Mutating a minibinder against a PadR-family regulator

The site on this PadR-family DNA-binding transcriptional regulator, from the Bacteroidota/Chlorobiota group, posed a mixed chemical problem. A binder had to cover a helix bearing small and polar residues while accommodating methionines and a border of positively charged arginines and lysines.

Target sequence: MKRTAIGEFEEMVLLMVLILQDEAYMISLQNELLEKANRSITMGALHTTLSRLEKKGLLSSEMGEPTKERGGRRKRIYQVSAAGKSELNTIKEMRKSLWDQVPQFALKFG

Starting binder, an acidic design of 70 residues: SIDFDDEDFSDEILAIVDAEFGEEFNAVYAAYLALEEEQGELTEEEDEEFYADLDTLDEAFEEWLEEYLS

Computed backbone of the complex, before any changes:
């Protein structure tokens, strides 16, 4: 049974877009997923995920201005929409609520 | 047709993209990177064509996945 509009990988991608801010483009997202989450992903799989998040209205994108960090060239920069931020907050609060209900002794016996 | 928006986007679907369309996606990216390296920057028309090619592959993948899941 699904309780959210997105899966775990989609959630991770939205978080990486927020972490990277105005530097969230294909190559930086691919690198961040590998560095921060140990997730190796192909360009195709990442592109498809970004495209679907955009179709769901959770992500948007625009052509960014050139910067030295991006090799001096324009890149498509992604942003998390208000709906995307709302979905992330819903997931975060649900997990926090469940964790708050775990008795501390249950973790210490493990 | 299969509505992707009704299902979690799972590791299984990601693996299917790689298995069935990985070479095509990689070829589009490789051409873009090679062209950028050769000329220093892409024109606006080349950037638009690059994203149009990716959109075409996304549409082809969605159509393929619809049949695969049926």
């Amino acid at each position: 049974m699904k309780r959210t509009a997105i899966g775990e990988f989609e959630e991770m991608v939205l978080l990486m877009v927020l972490i990277l801010q105005d530097e969230a483009y294909m190559i930086s997202l691919q690198n961040e997923l590998l560095e921060k989450a140990n997730r190796s992903i192909t360009m195709g799989a990442l592109h498809t995920t970004l495209s679907r998040l955009e179709k769901k209205g959770l992500l948007s994108s625009e052509m960014g201005e050139p910067t030295k960090e991006r090799g001096g060239r324009r890149k498509r920069i992604y942003q998390v929409s208000a709906a995307g931020k709302s979905e992330l907050n819903t997931i975060k609060e649900m997990r926090k609520s469940l964790w708050d209900q775990v008795p501390q002794f249950a973790l210490k016996f493990g | 047709s299969i509505d992707f928006d009704d299902e979690d986007f799972s590791d299984e679907i990601l693996a299917i993209v790689d298995a069935e369309f990985g070479e095509e996606f990689n070829a589009v990216y490789a051409a873009y990177l090679a062209l950028e390296e050769e000329q220093g920057e892409l024109t606006e028309e080349e950037d638009e064509e690059f994203y149009a090619d990716l959109d075409t592959l996304d549409e082809a993948f969605e159509e393929w996945l619809e049949e695969y899941l049926s």

All structures were computed, and every binding outcome was a prediction drawn from a modeled interface, not a measurement. Each variant was made by mutating the template, meaning the best binder so far.

1. E41L+D58G changed loop residue Glu41, which lay against target Arg73, and Asp58 in helix 2, which hydrogen-bonded to target His47. In their presence, predicted binding appeared essentially unaffected, and the template stayed. Both new residues only grazed the target, but binder Asp55 now bonded to His47, and binder Glu44 and Asp47 met target Arg74, perhaps compensating.

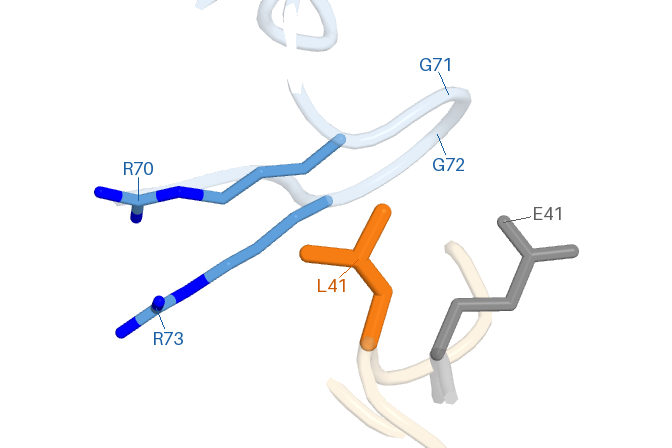
E41L is shown near target Gly71, Gly72 and Arg73, with the old side chain gray, the new one orange and target residues blue. Each close-up shows one of several predicted models, with close polar atoms joined by dashes; the text counts only contacts that most of the models share.

2. D58V alone replaced the aspartate bonded to target His47. Introducing it increased predicted affinity, and this variant became the template. Val58 nestled against target His47, Thr48 and Ser51, while binder Asp55 again bonded to His47 and binder Asp47 engaged target Arg74. Since similar side gains had accompanied glycine, valine's own packing was the likelier benefit.

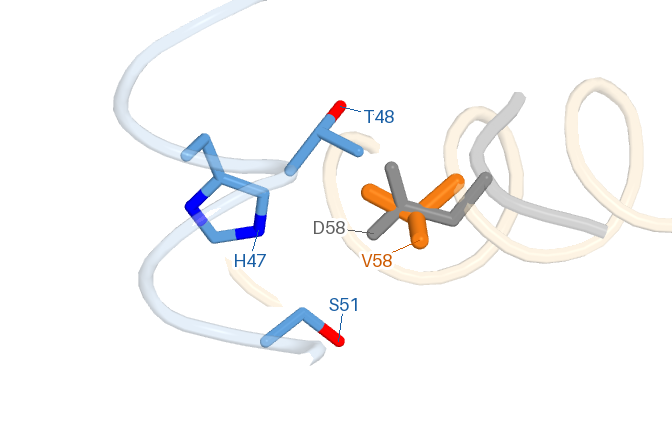
D58V is shown with target His47, Thr48 and Ser51.

3. E44Q+Y51E altered helix 2, where Glu44 touched target Arg74 and Tyr51 rested on target Met63 and Arg76. The predicted effect was unfavorable for binding, and the pair was dropped. No reliable bound arrangement emerged. Losing the aromatic ring may have cost more than a new charge near arginine could repay, though neither mutation was isolated.

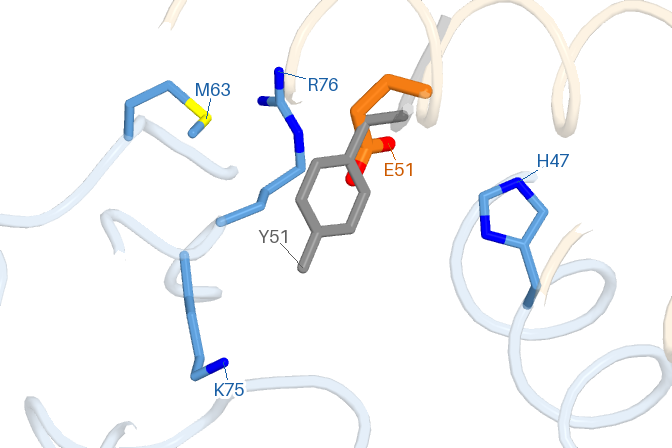
Y51E is shown with target His47, Met63, Lys75 and Arg76.

4. E44L+D47Y replaced two helix 2 acids that contacted target Arg74, with Asp47 also hydrogen-bonding to its backbone. In silico, the pair raised affinity, and both were carried forward. Leu44 and Tyr47 each reached target Met63, and Tyr47 preserved both Arg74 interactions. Covering the nonpolar methionine probably outweighed a lost salt bridge between binder Asp55 and target Arg76.

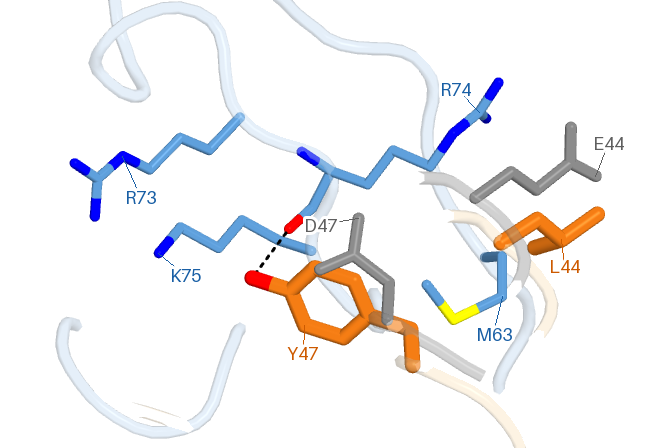
E44L+D47Y is shown with target Met63, Arg73, Arg74 and Lys75.

5. D18L replaced the helix 1 aspartate that touched and hydrogen-bonded to target Thr42. The predicted affinity trailed the template's by a wide margin, so Asp18 stayed. The binder could not be placed with confidence. Leucine's side chain cannot accept a hydrogen bond, which suggested that pairing with the threonine hydroxyl anchored the interface.

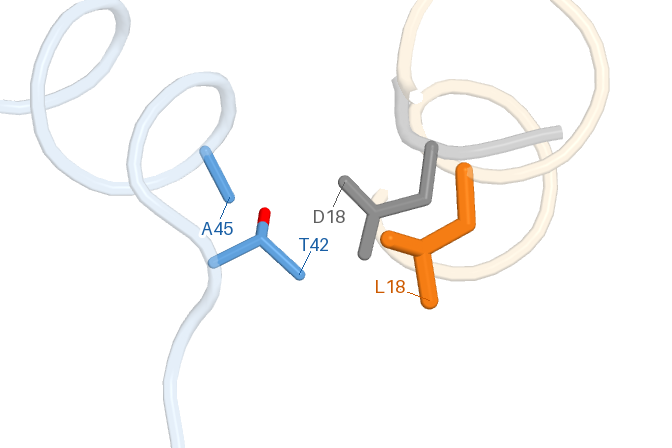
D18L, laid onto the template's pose, is shown with target Thr42 and Ala45.

6. F25V+E48Q changed Phe25 in helix 1, which covered target Gly44, and Glu48 in helix 2, which formed a salt bridge with target Arg76. With both present, predicted binding appeared greatly diminished, and neither was kept. The complex was uncertain. Valine may have been too short to reach the glycine, although the missing charge could also have mattered.

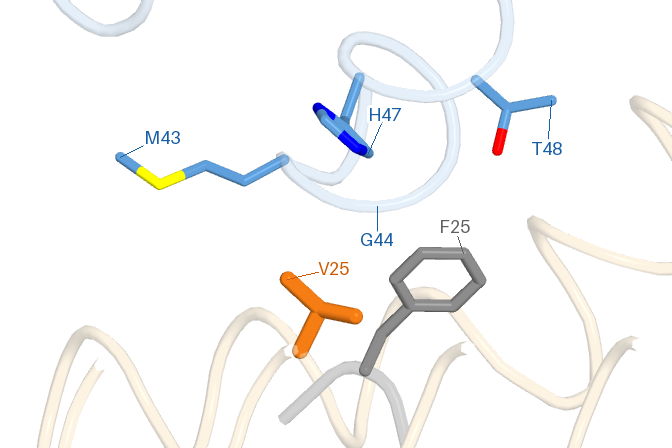
F25V is shown with target Met43, Gly44, His47 and Thr48.

7. D5Q+L54H altered loop residue Asp5, which had no lasting partner, and Leu54 in helix 2, which leaned on target His47. Introducing them sharply decreased predicted affinity, and the template stood. No dependable pose was found. A polar ring replacing leucine at the interface seemed the likelier cause, but the mutations were not separated.

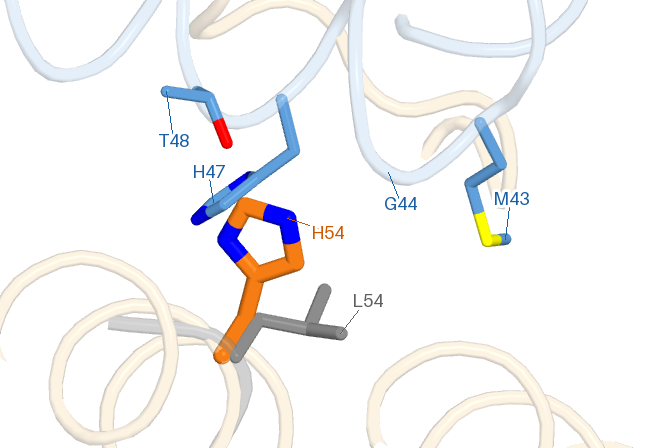
L54H, laid onto the template's pose, is shown with target Met43, Gly44, His47 and Thr48.

8. D11E lengthened the helix 1 acid that paired with target Arg39. Its computed effect on binding was unfavorable, and Asp11 was retained. Glu11 formed the same salt bridge, so the contacts did not explain the decline.

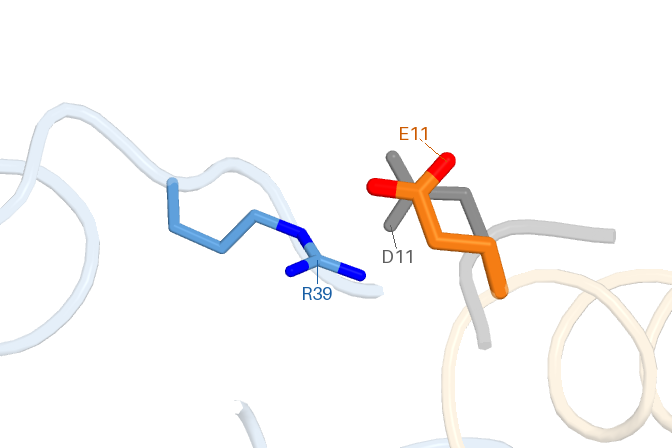
D11E is shown with target Arg39.

9. F25L+Y29R replaced two helix 1 rings, Phe25 on target Gly44 and Tyr29 on target Met43. In silico, the pair lowered affinity severely and was discarded. Modeling gave no trustworthy complex. Leucine may have covered the glycine less well than a flat ring, and arginine may have been repelled by the basic site.

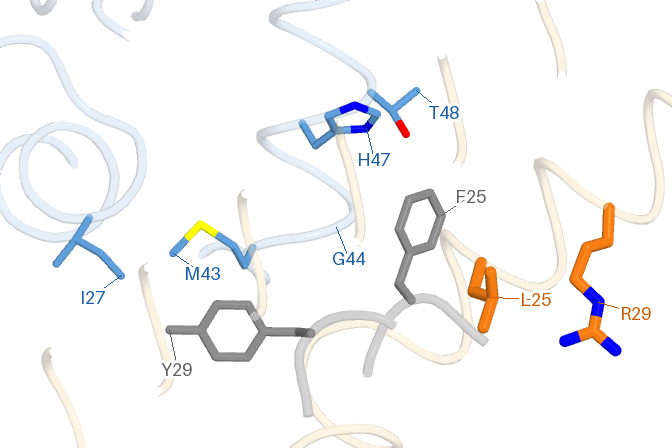
F25L+Y29R is shown with target Ile27, Met43, Gly44, His47 and Thr48.

10. E36A+F61K changed Glu36 in helix 1, which lay along target Arg73 in a salt bridge, and Phe61 in helix 2, which touched target Thr48. The expected affinity fell far short of the template's, and neither mutation was adopted. The binding mode was unresolved. Both made the binder less negative, plausibly weakening its attraction to this surface.

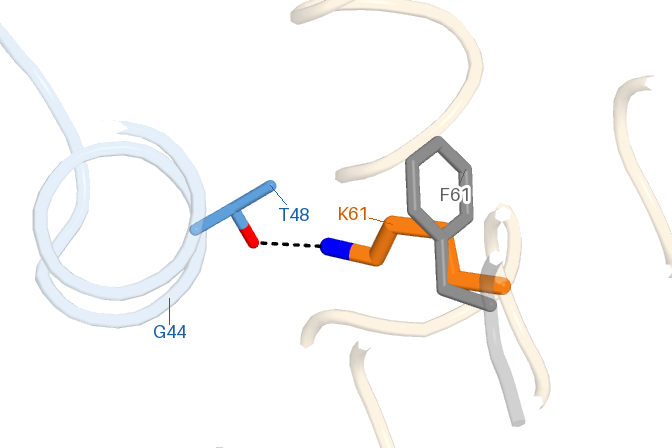
F61K is shown with target Gly44 and Thr48.

11. L44F enlarged the helix 2 residue resting on target Met63. In its presence, modeled binding appeared about the same, and Leu44 stayed. Phe44 met the same methionine, suggesting that either hydrophobic side chain sufficed.

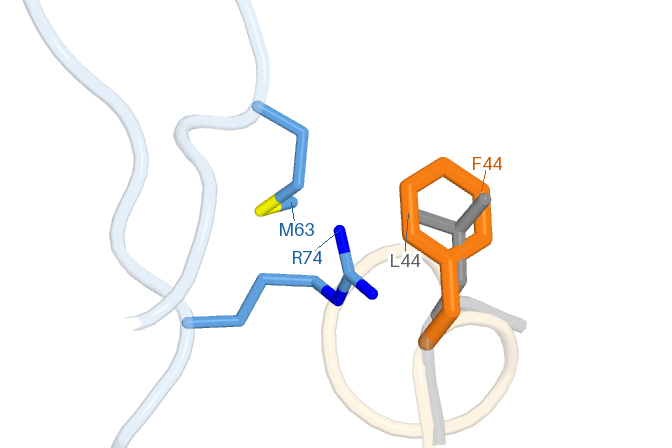
L44F is shown with target Met63 and Arg74.

12. F4I changed an N-terminal loop residue that had no persistent target contact. Introducing it increased predicted affinity, giving a new template. Ile4 made a backbone hydrogen bond to target Arg52, and binder Asp55 gained a bond to target Ser51, while binder Phe61 left target Thr48. The benefit was probably indirect, arising from how the loop settled.

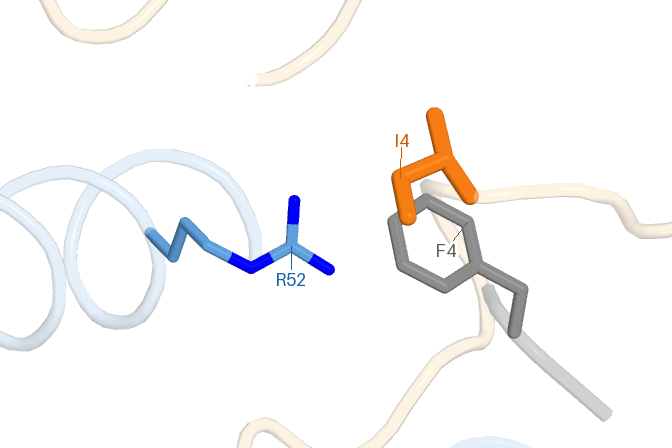
F4I is shown with target Arg52, with the old binder laid onto the new pose.

13. D5N+Y29D altered Asp5, which brushed target Arg52 and Lys56, and Tyr29, which lay on target Met43. The predicted effect was roughly neutral, leaving the template in place. Asn5 and Asp29 kept those contacts, and binder Leu54 also reached Met43. A ring at position 29 thus seemed dispensable.

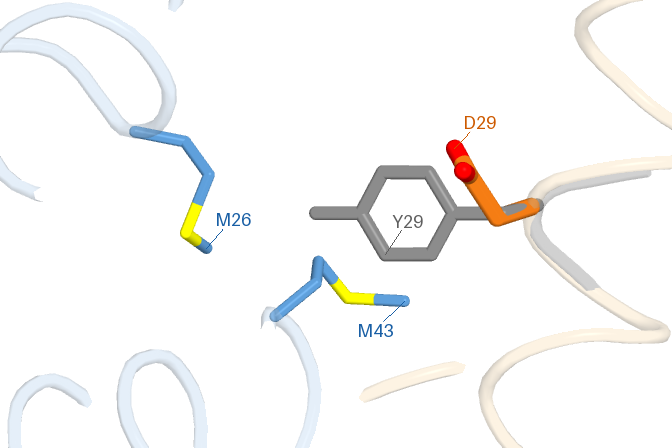
Y29D is shown with target Met26 and Met43.

14. F25Q+E41P replaced Phe25, over target Gly44, and Glu41, which skimmed target Gly72. In silico, the pair lowered affinity and was set aside. Gln25 still touched Gly44 and hydrogen-bonded to its backbone and to target Thr48, while Pro41 settled on Gly72. However, binder Tyr47 lost its bond to the target Arg74 backbone. The new bonds may not have repaid burying an amide, or proline may have disturbed the loop preceding helix 2.

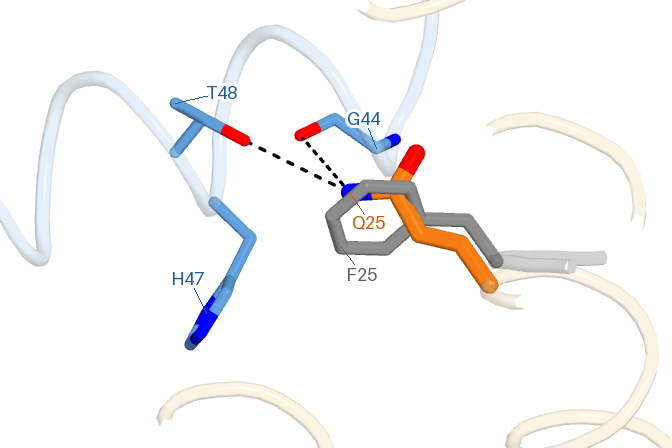
F25Q is shown with target Gly44, His47 and Thr48.

15. D18N+Y47H changed Asp18, the partner of target Thr42, and Tyr47, which spanned target Met63, Arg74 and Lys75 and bonded to the Arg74 backbone. The predicted affinity trailed far behind the template's, and both were rejected. No convincing pose remained. Neutral asparagine may have been a weaker acceptor for Thr42 and histidine a poorer cover for Met63, but their shares were unknown.

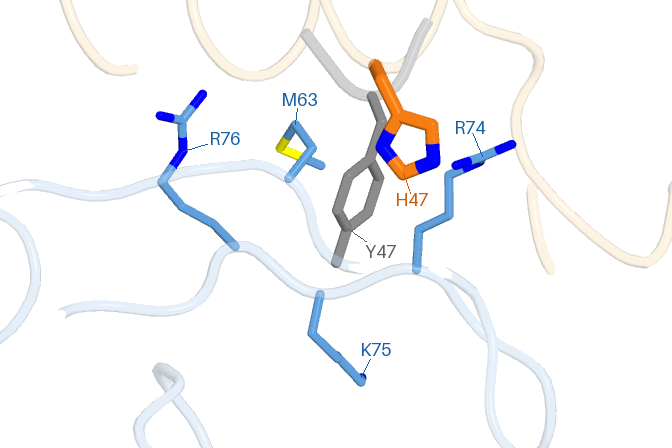
Y47H, laid onto the template's pose, is shown with target Met63, Arg74, Lys75 and Arg76.

16. E7V+Y29W replaced loop residue Glu7, which made a backbone hydrogen bond to target Arg52, and Tyr29, on target Met43. In their presence, predicted binding appeared enhanced, and both entered the template. Val7 kept the backbone bond, Trp29 touched target Met26 as well as Met43, and binder Asp8 lost contact with target Gly7. The broad indole plausibly suited the two methionines, although valine could also have contributed.

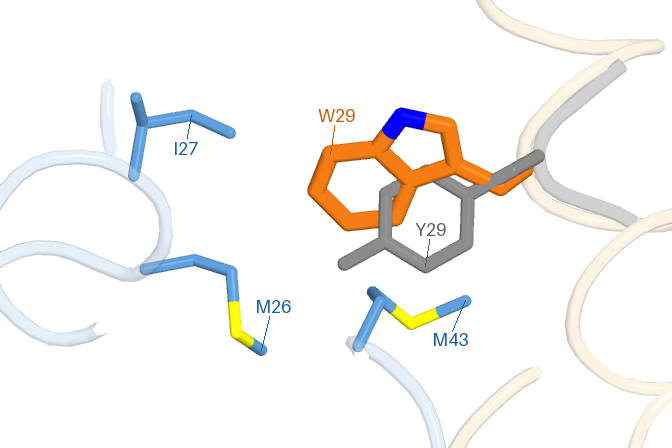
Y29W is shown with target Met26, Ile27 and Met43.

17. N26D+L54M altered Asn26 in helix 1, at the fringe of target Met43, and Leu54, against target His47. Introducing them left predicted affinity essentially unchanged, and the template was kept. Asp26 had no stable partner, while Met54 maintained the His47 contact, suggesting that another flexible nonpolar residue could serve there.

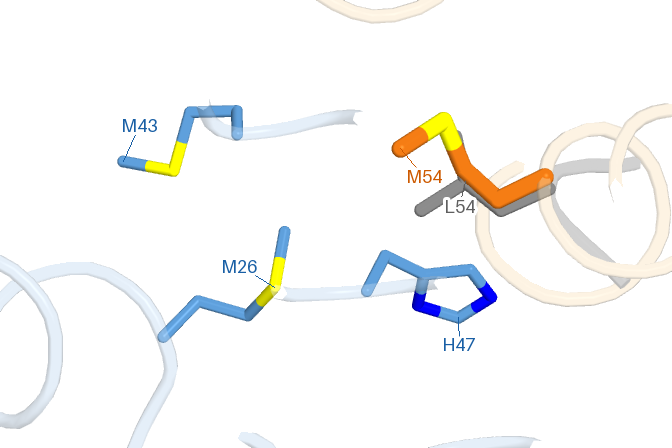
L54M is shown with target Met26, Met43 and His47.

The best design was variant 16, carrying F4I+E7V+Y29W+E44L+D47Y+D58V. It was predicted to bind far better than the starting design, and its interface was modeled with confidence.

Final sequence: SIDIDDVDFSDEILAIVDAEFGEEFNAVWAAYLALEEEQGELTLEEYEEFYADLDTLVEAFEEWLEEYLS

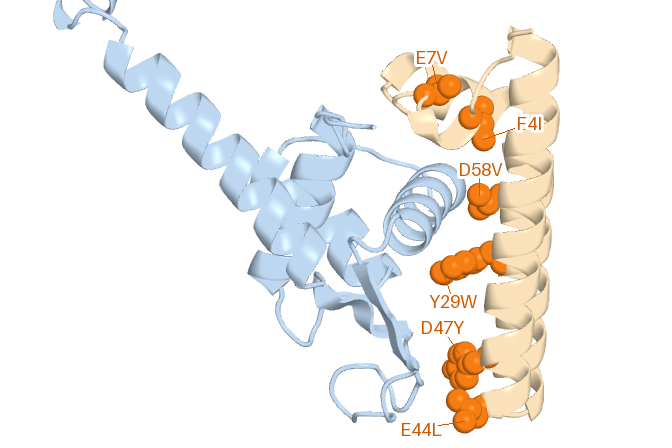
The final complex is shown with the target pale blue, the binder pale orange and side chains that differ from the start as orange spheres.

The predictions favored nonpolar cover for the target helix and methionines: binder Phe25 over target Gly44, Val58 against target Thr48 and Ser51, and leucine or methionine at binder position 54 on target His47. Binder Tyr47 and Tyr51, with leucine or phenylalanine at position 44, surrounded target Met63. Tryptophan at binder position 29 reached target Met26 and Met43, although aspartate was tolerated in place of the original tyrosine.

The favored polar contacts were binder Asp18 with target Thr42, binder Asp55 with target His47 and Ser51, and backbone bonds from binder Ile4 and Val7 to target Arg52. Binder Asp11, Glu36 and Glu48 paired with target Arg39, Arg73 and Arg76, respectively. The predictions argued most directly against leucine at binder position 18 and glutamate at 11. On the weaker evidence of paired mutations, they also discouraged replacing binder Phe25, Tyr47 or Tyr51, putting histidine at 54, neutralizing Asp18, Glu36 or Glu48, and adding positive charge opposite this basic surface.